# An antibody Fv against a PaaI family thioesterase

The target is a PaaI family thioesterase from *Thermoproteus*. Its site spans several strands, their neighbouring loops and a helix near the N-terminus.

Target: MAWESPRQLLSVINKRISESGILSFIGYQVVDLDIGYAEAVFHHDKRLERSGGIIHGGVIVTALDTTMGLAAMAATRGENNVTLELKVNFLEPLDGGLYKVKAKVLRKGLHTVVVDGELLKGQNVLAAKALGTYFIVRT

Starting Fv: VH: QVQLVQSGAEVKKPGASVKVSCKASGYTFKDADIHWVRQAPGQGLEWMGRIEVLDGDTKYAPRLQDRVTMTRDTSTSTVYMELSSLRSEDTAVYYCAREYNATLDYWGQGTTVTVSS VL: DVVMTQSPLSLPVTLGQPASISCKSSQSLSKGKPFSFFNWFQQRPGQSPRRLIYWISDRASGVPDRFSGSGSGTDFTLKISRVEAEDVGVYYCMQNNPDTGTFGQGTRLEIK

Every structure and outcome here is computed, with each modelled interface assessed and nothing measured. Numbering runs sequentially along each chain. Binder residues are marked heavy-chain or light-chain; unmarked residues are the target's. Each candidate is built on and compared with the baseline, the best design so far.

## The light chain over the strands

Light-chain Phe35 lies against Gly27, Gln29, Val41 and His43. Could you assess whether light-chain F35N makes a better or worse binder?

Result: A better predicted binder, and the new baseline. Asparagine keeps the His43 contact and adds a backbone hydrogen bond to Gln29, suggesting that a large ring is unnecessary here.

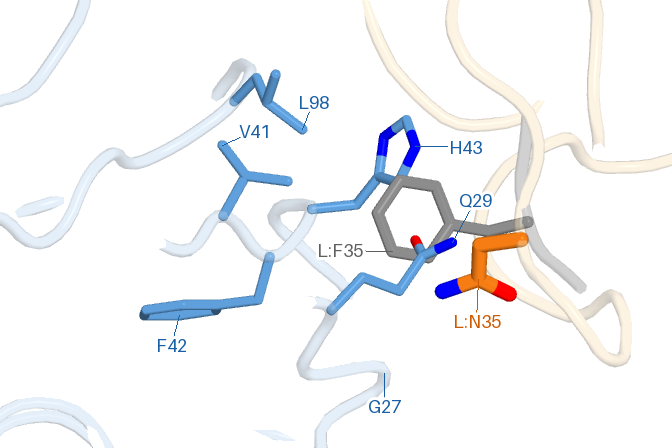
Light-chain F35N near Gly27, Gln29 and His43, with the old side chain gray, the new orange and target residues blue. These views use one predicted model apiece and draw its polar contacts as dashes; only those that persist from model to model count as bonds in the text.

Light-chain Asp58 forms a salt bridge with Lys100. Is light-chain D58N a stronger binder?

Result: No, it is predicted to be far weaker. No reliable pose emerges. Asparagine has a similar shape, so the missing charge is the likely cause.

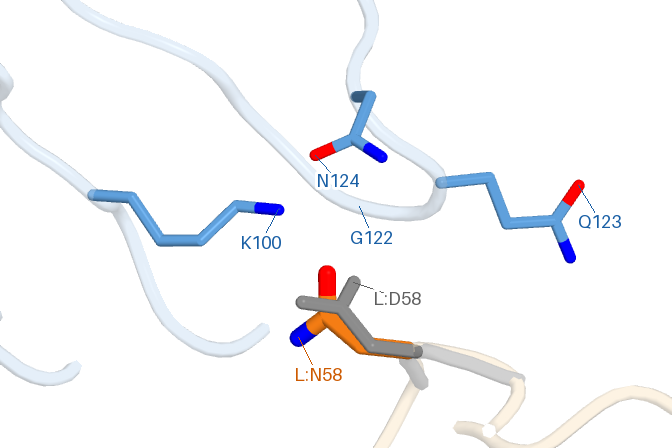
Light-chain D58N, overlaid on the baseline pose, near Lys100 and Asn124.

Light-chain Phe37 covers Gln29, Val31 and Val41, while light-chain Ile56 grazes His43 and Leu98. What does light-chain F37L/I56W do to binding?

Result: It greatly weakens predicted binding, leaving the pose uncertain. Leucine may cover the valines poorly, or tryptophan may crowd the interface.

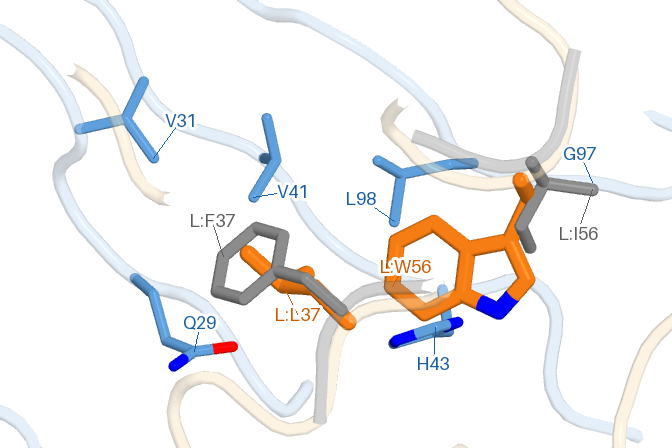
Light-chain F37L/I56W, overlaid on the baseline pose, near Val31, Val41 and Leu98.

## The heavy chain's third loop

Heavy-chain Tyr100 rests on Arg7; heavy-chain Asn101 hydrogen-bonds to Arg7 and touches Asp32. Does heavy-chain Y100F/N101K weaken the interaction?

Result: No, the modelled interaction tightens, and both mutations carry forward. Phenylalanine still meets Arg7, while lysine forms salt bridges with Asp32 and Glu39. Heavy-chain Asp31 trades its backbone hydrogen bond to Arg7 for a salt bridge. Charge pairing plausibly helps, though neither mutation is tested alone.

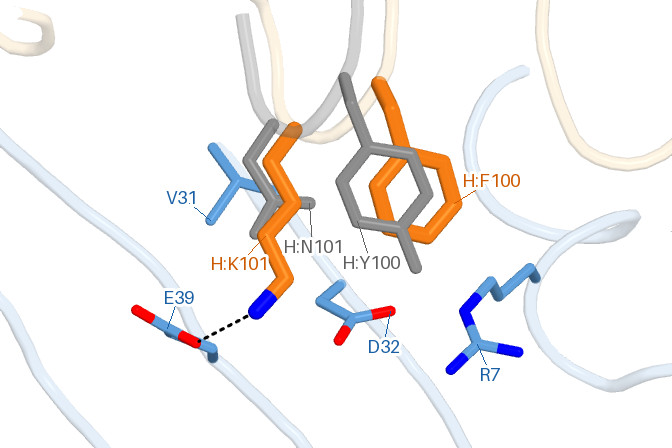
Heavy-chain Y100F/N101K near Arg7, Asp32 and Glu39.

## Around Leu98 and the valine patch

Light-chain Ser57 makes a backbone hydrogen bond to Gln123. Is light-chain S57Y affinity-enhancing, affinity-reducing or affinity-neutral?

Result: Affinity-enhancing in the prediction, so it joins the baseline. Tyrosine keeps that bond, lies against Leu98, Gly122 and Gln123, and hydrogen-bonds to the Leu98 backbone. Its reach probably lets it combine packing with polar contact. Among other shifts, light-chain Ser30 bonds to Asp45 and light-chain Ser72 to the Gly97 backbone, while heavy-chain Asp31 loses its salt bridge.

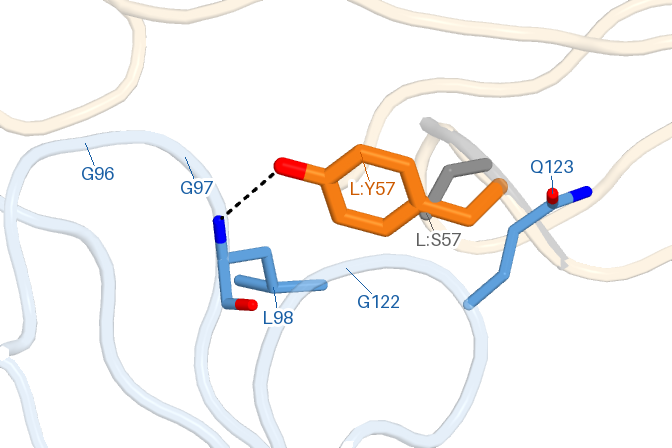
Light-chain S57Y near Leu98, Gly122 and Gln123.

Heavy-chain Lys30 only brushes Gln8, as light-chain Ile56 does Leu98. Would you say heavy-chain K30L with light-chain I56Y binds more tightly or more loosely than the baseline?

Result: More loosely, as modelled. Leucine stays peripheral, and tyrosine touches Leu98 and hydrogen-bonds to His43. The light chain gains a bond to Gly27 but loses those to Gln29, Asp45 and Gly97, perhaps from accommodating the ring.

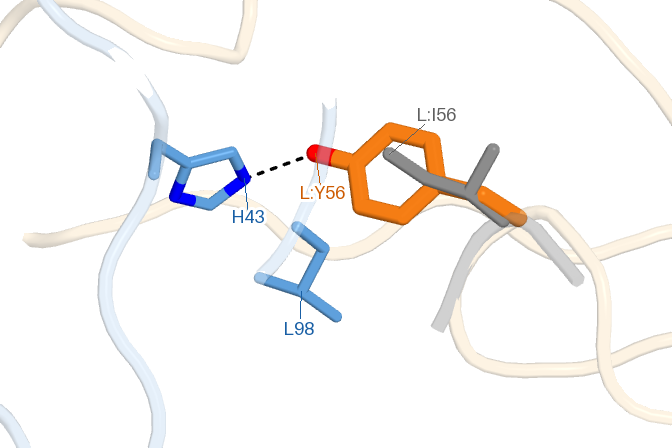
Light-chain I56Y beside His43 and Leu98.

Light-chain Trp55 spans Val31, Glu39, Leu98 and Lys100. Can you judge whether light-chain W55N makes a better or worse binder?

Result: A far worse predicted binder, with no dependable placement. A small amide presumably cannot replace the indole's broad nonpolar surface.

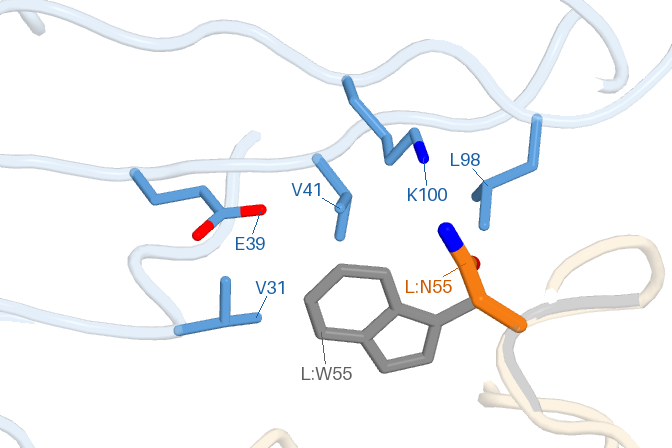
Light-chain W55N, overlaid on the baseline pose, near Val31, Leu98 and Lys100.

Heavy-chain Lys101 pairs with Asp32 and Glu39; light-chain Phe37 covers Gln29 and both valines. Is heavy-chain K101H with light-chain F37Q a stronger binder?

Result: No, it is computed to be weaker. Histidine hydrogen-bonds to Asp32 and glutamine to Gln29, but the two salt bridges and the ring's valine contacts disappear. Either loss could matter.

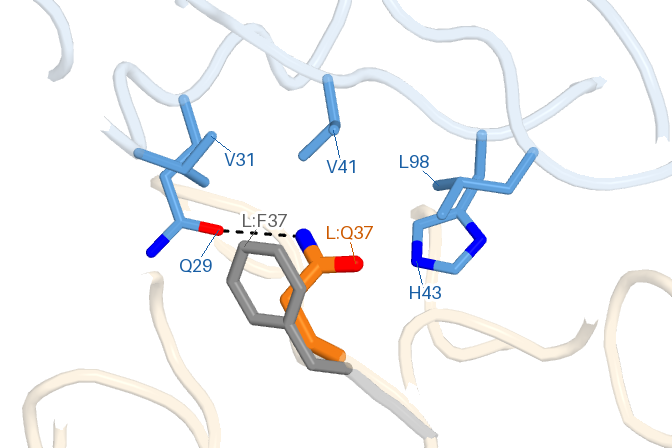
Light-chain F37Q near Gln29, Val31 and Val41.

Light-chain Phe37 sits on the valines, and light-chain Asp58 pairs with Lys100. What does light-chain F37P/D58G do to binding?

Result: Predicted binding weakens sharply, and the complex has no convincing arrangement. Removing both ring and charge probably costs two anchors, and may also distort the loops.

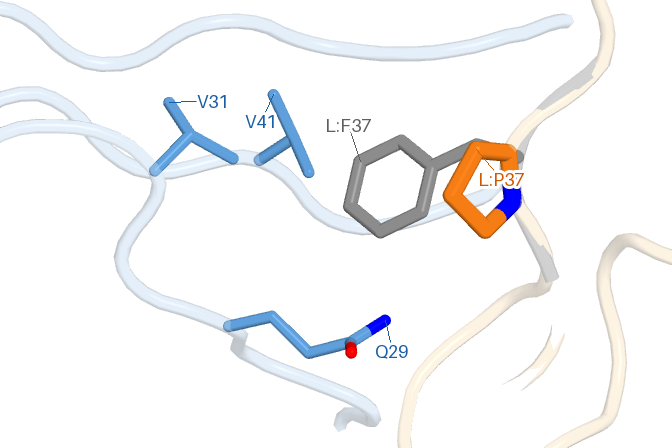
Light-chain F37P, overlaid on the baseline pose, near Gln29, Val31 and Val41.

Heavy-chain Ala102 scarcely reaches Val31; light-chain Tyr57 engages Leu98, Gly122 and Gln123. Does heavy-chain A102R with light-chain Y57D weaken the interaction?

Result: Yes, severely, in the model. The binder shifts, neither new residue holds a consistent contact, and bonds to Asp45 and Gly97 go. Arginine's bulk or the missing tyrosine could be responsible.

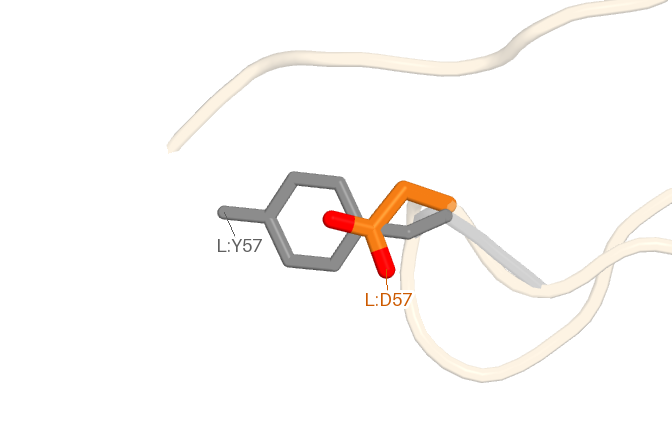
Light-chain Y57D, with the baseline overlaid on the candidate's pose and no target residue near enough to draw.

## The helix and the flanking loops

Heavy-chain Asp31 hydrogen-bonds to Gln8 on the helix. How would you categorise heavy-chain D31G: affinity-enhancing, reducing or neutral?

Result: Affinity-reducing, by prediction. Glycine merely skims Arg7, and the light chain's Gly97 bond also goes. A side chain that reaches Gln8 appears useful.

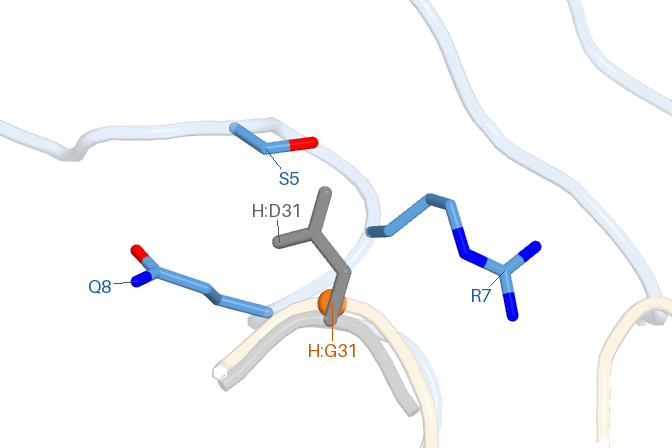
Heavy-chain D31G near Ser5, Arg7 and Gln8.

Heavy-chain Asp31 holds Gln8, while light-chain Ser30 touches His43 and bonds to Asp45. Would you expect heavy-chain D31N with light-chain S30P to bind more tightly or more loosely?

Result: Far more loosely in the prediction, with no trustworthy pose to inspect. Lost charge near Arg7 or a loop constrained by proline might explain it.

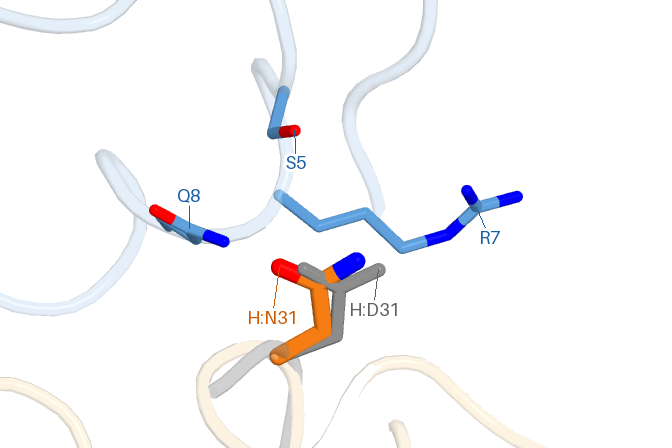
Heavy-chain D31N, overlaid on the baseline pose, near Arg7 and Gln8.

Consider light-chain Ser30 alone, beside His43 and bonded to Asp45. Does light-chain S30D make a better or worse binder?

Result: A worse one, as computed. Aspartate keeps the His43 contact but loses the Asp45 bond, plausibly because the two acids repel. Light-chain bonds to Gln29 and Gly97 also lapse, while one to Gly27 appears.

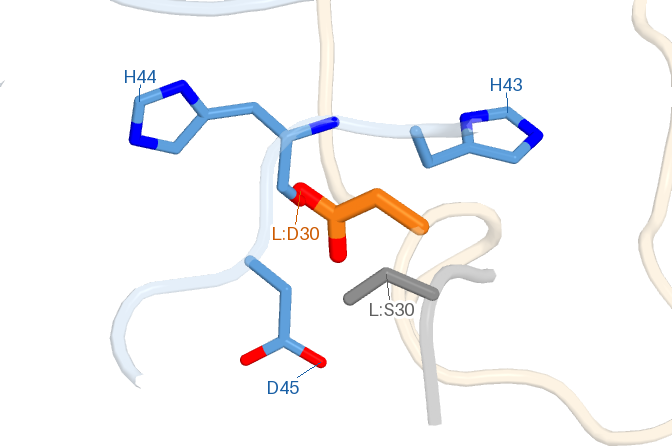
Light-chain S30D near His43, His44 and Asp45.

Light-chain Tyr57 reaches Leu98, Gly122 and Gln123. Is light-chain Y57T a stronger binder?

Result: No, it is predicted to be weaker. Threonine touches Gly122 and bonds to its backbone, but seems too short to engage Leu98.

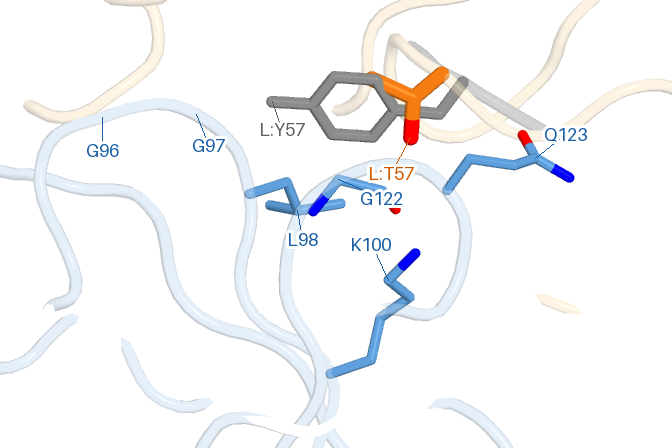
Light-chain Y57T near Leu98, Gly122 and Gln123.

Heavy-chain Asp31 bonds to Gln8, and light-chain Asp58 pairs with Lys100. What does heavy-chain D31L with light-chain D58Q do to binding?

Result: Modelled binding falls steeply. Leucine touches Gln8 without a hydrogen bond, and glutamine bonds to Asn124 and the Gly122 backbone. These contacts apparently cannot replace those of the two acids.

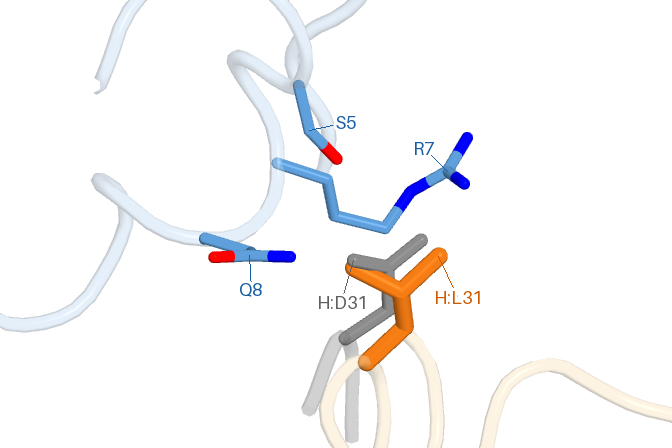
Heavy-chain D31L near Ser5, Arg7 and Gln8.

## The light chain's first loop

Light-chain Ser30 and light-chain Asn35 both touch His43, bonding to Asp45 and Gln29 respectively. Does light-chain S30A/N35P weaken the interaction?

Result: No, the predicted interaction tightens, and this becomes the baseline. Alanine keeps His43 without the Asp45 bond. Proline settles against Gly27 and Gln29, retaining the backbone bond, and heavy-chain Asp31 regains its Arg7 salt bridge. The loop may fit better, though the credit cannot be divided.

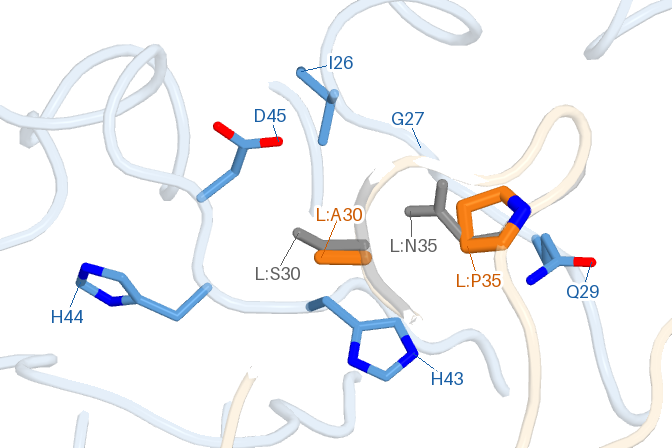
Light-chain S30A/N35P near Gly27, Gln29, His43 and Asp45.

Light-chain Ala30 touches His43; light-chain Lys31 pairs with Asp45 but lies near the positive Arg47. Is light-chain A30N/K31H affinity-enhancing, reducing or neutral?

Result: Affinity-reducing in the model. Asparagine adds a bond to the His44 backbone, and histidine hydrogen-bonds to Asp45. Losing the salt bridge may outweigh any relief from repulsion.

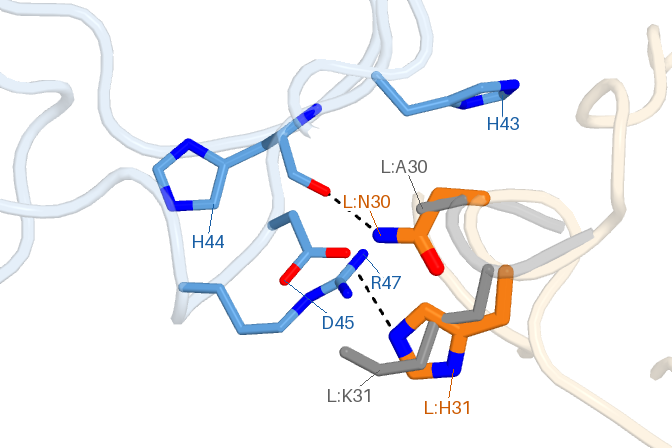
Light-chain A30N/K31H near His44, Asp45 and Arg47.

## The whole interface

The best design carries heavy-chain Y100F/N101K and light-chain S30A/F35P/S57Y. It ranks far above the start, with a confidently predicted interface.

Best design: VH: QVQLVQSGAEVKKPGASVKVSCKASGYTFKDADIHWVRQAPGQGLEWMGRIEVLDGDTKYAPRLQDRVTMTRDTSTSTVYMELSSLRSEDTAVYYCAREFKATLDYWGQGTTVTVSS VL: DVVMTQSPLSLPVTLGQPASISCKSSQSLAKGKPPSFFNWFQQRPGQSPRRLIYWIYDRASGVPDRFSGSGSGTDFTLKISRVEAEDVGVYYCMQNNPDTGTFGQGTRLEIK

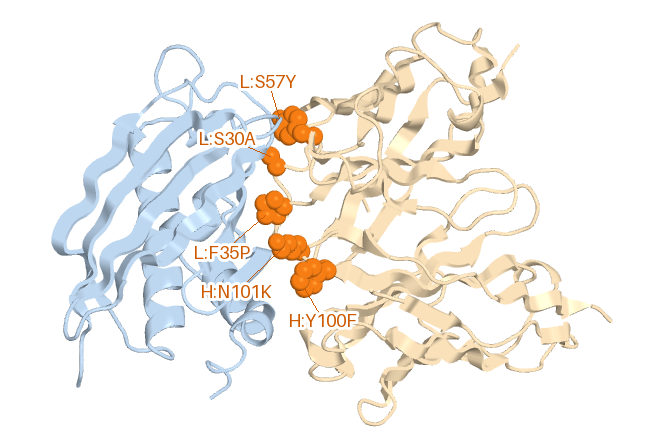
The final complex, with the target pale blue, the binder pale orange and side chains differing from the start as orange spheres.

What does this target want? The predictions favor an aromatic centre: light-chain Trp55 across Val31 and Leu98, light-chain Tyr57 reaching Leu98 and Gly122, and probably light-chain Phe37 on the valines, though that position changes only alongside others.

Around it they favor complementary charges, most clearly light-chain Asp58 against Lys100. Heavy-chain Asp31 suits Arg7 and Gln8, while paired mutations support heavy-chain Lys101 against Asp32 and Glu39, and light-chain Lys31 against Asp45. Compact, uncharged residues suit light-chain positions 30 and 35, with alanine and proline respectively the best pair tried.

The predictions argue against shrinking the aromatics, neutralising the salt bridges, placing an acid beside Asp45 and, less certainly, enlarging light-chain Ile56. A new hydrogen bond seldom appears to repay a lost ring or charge pair.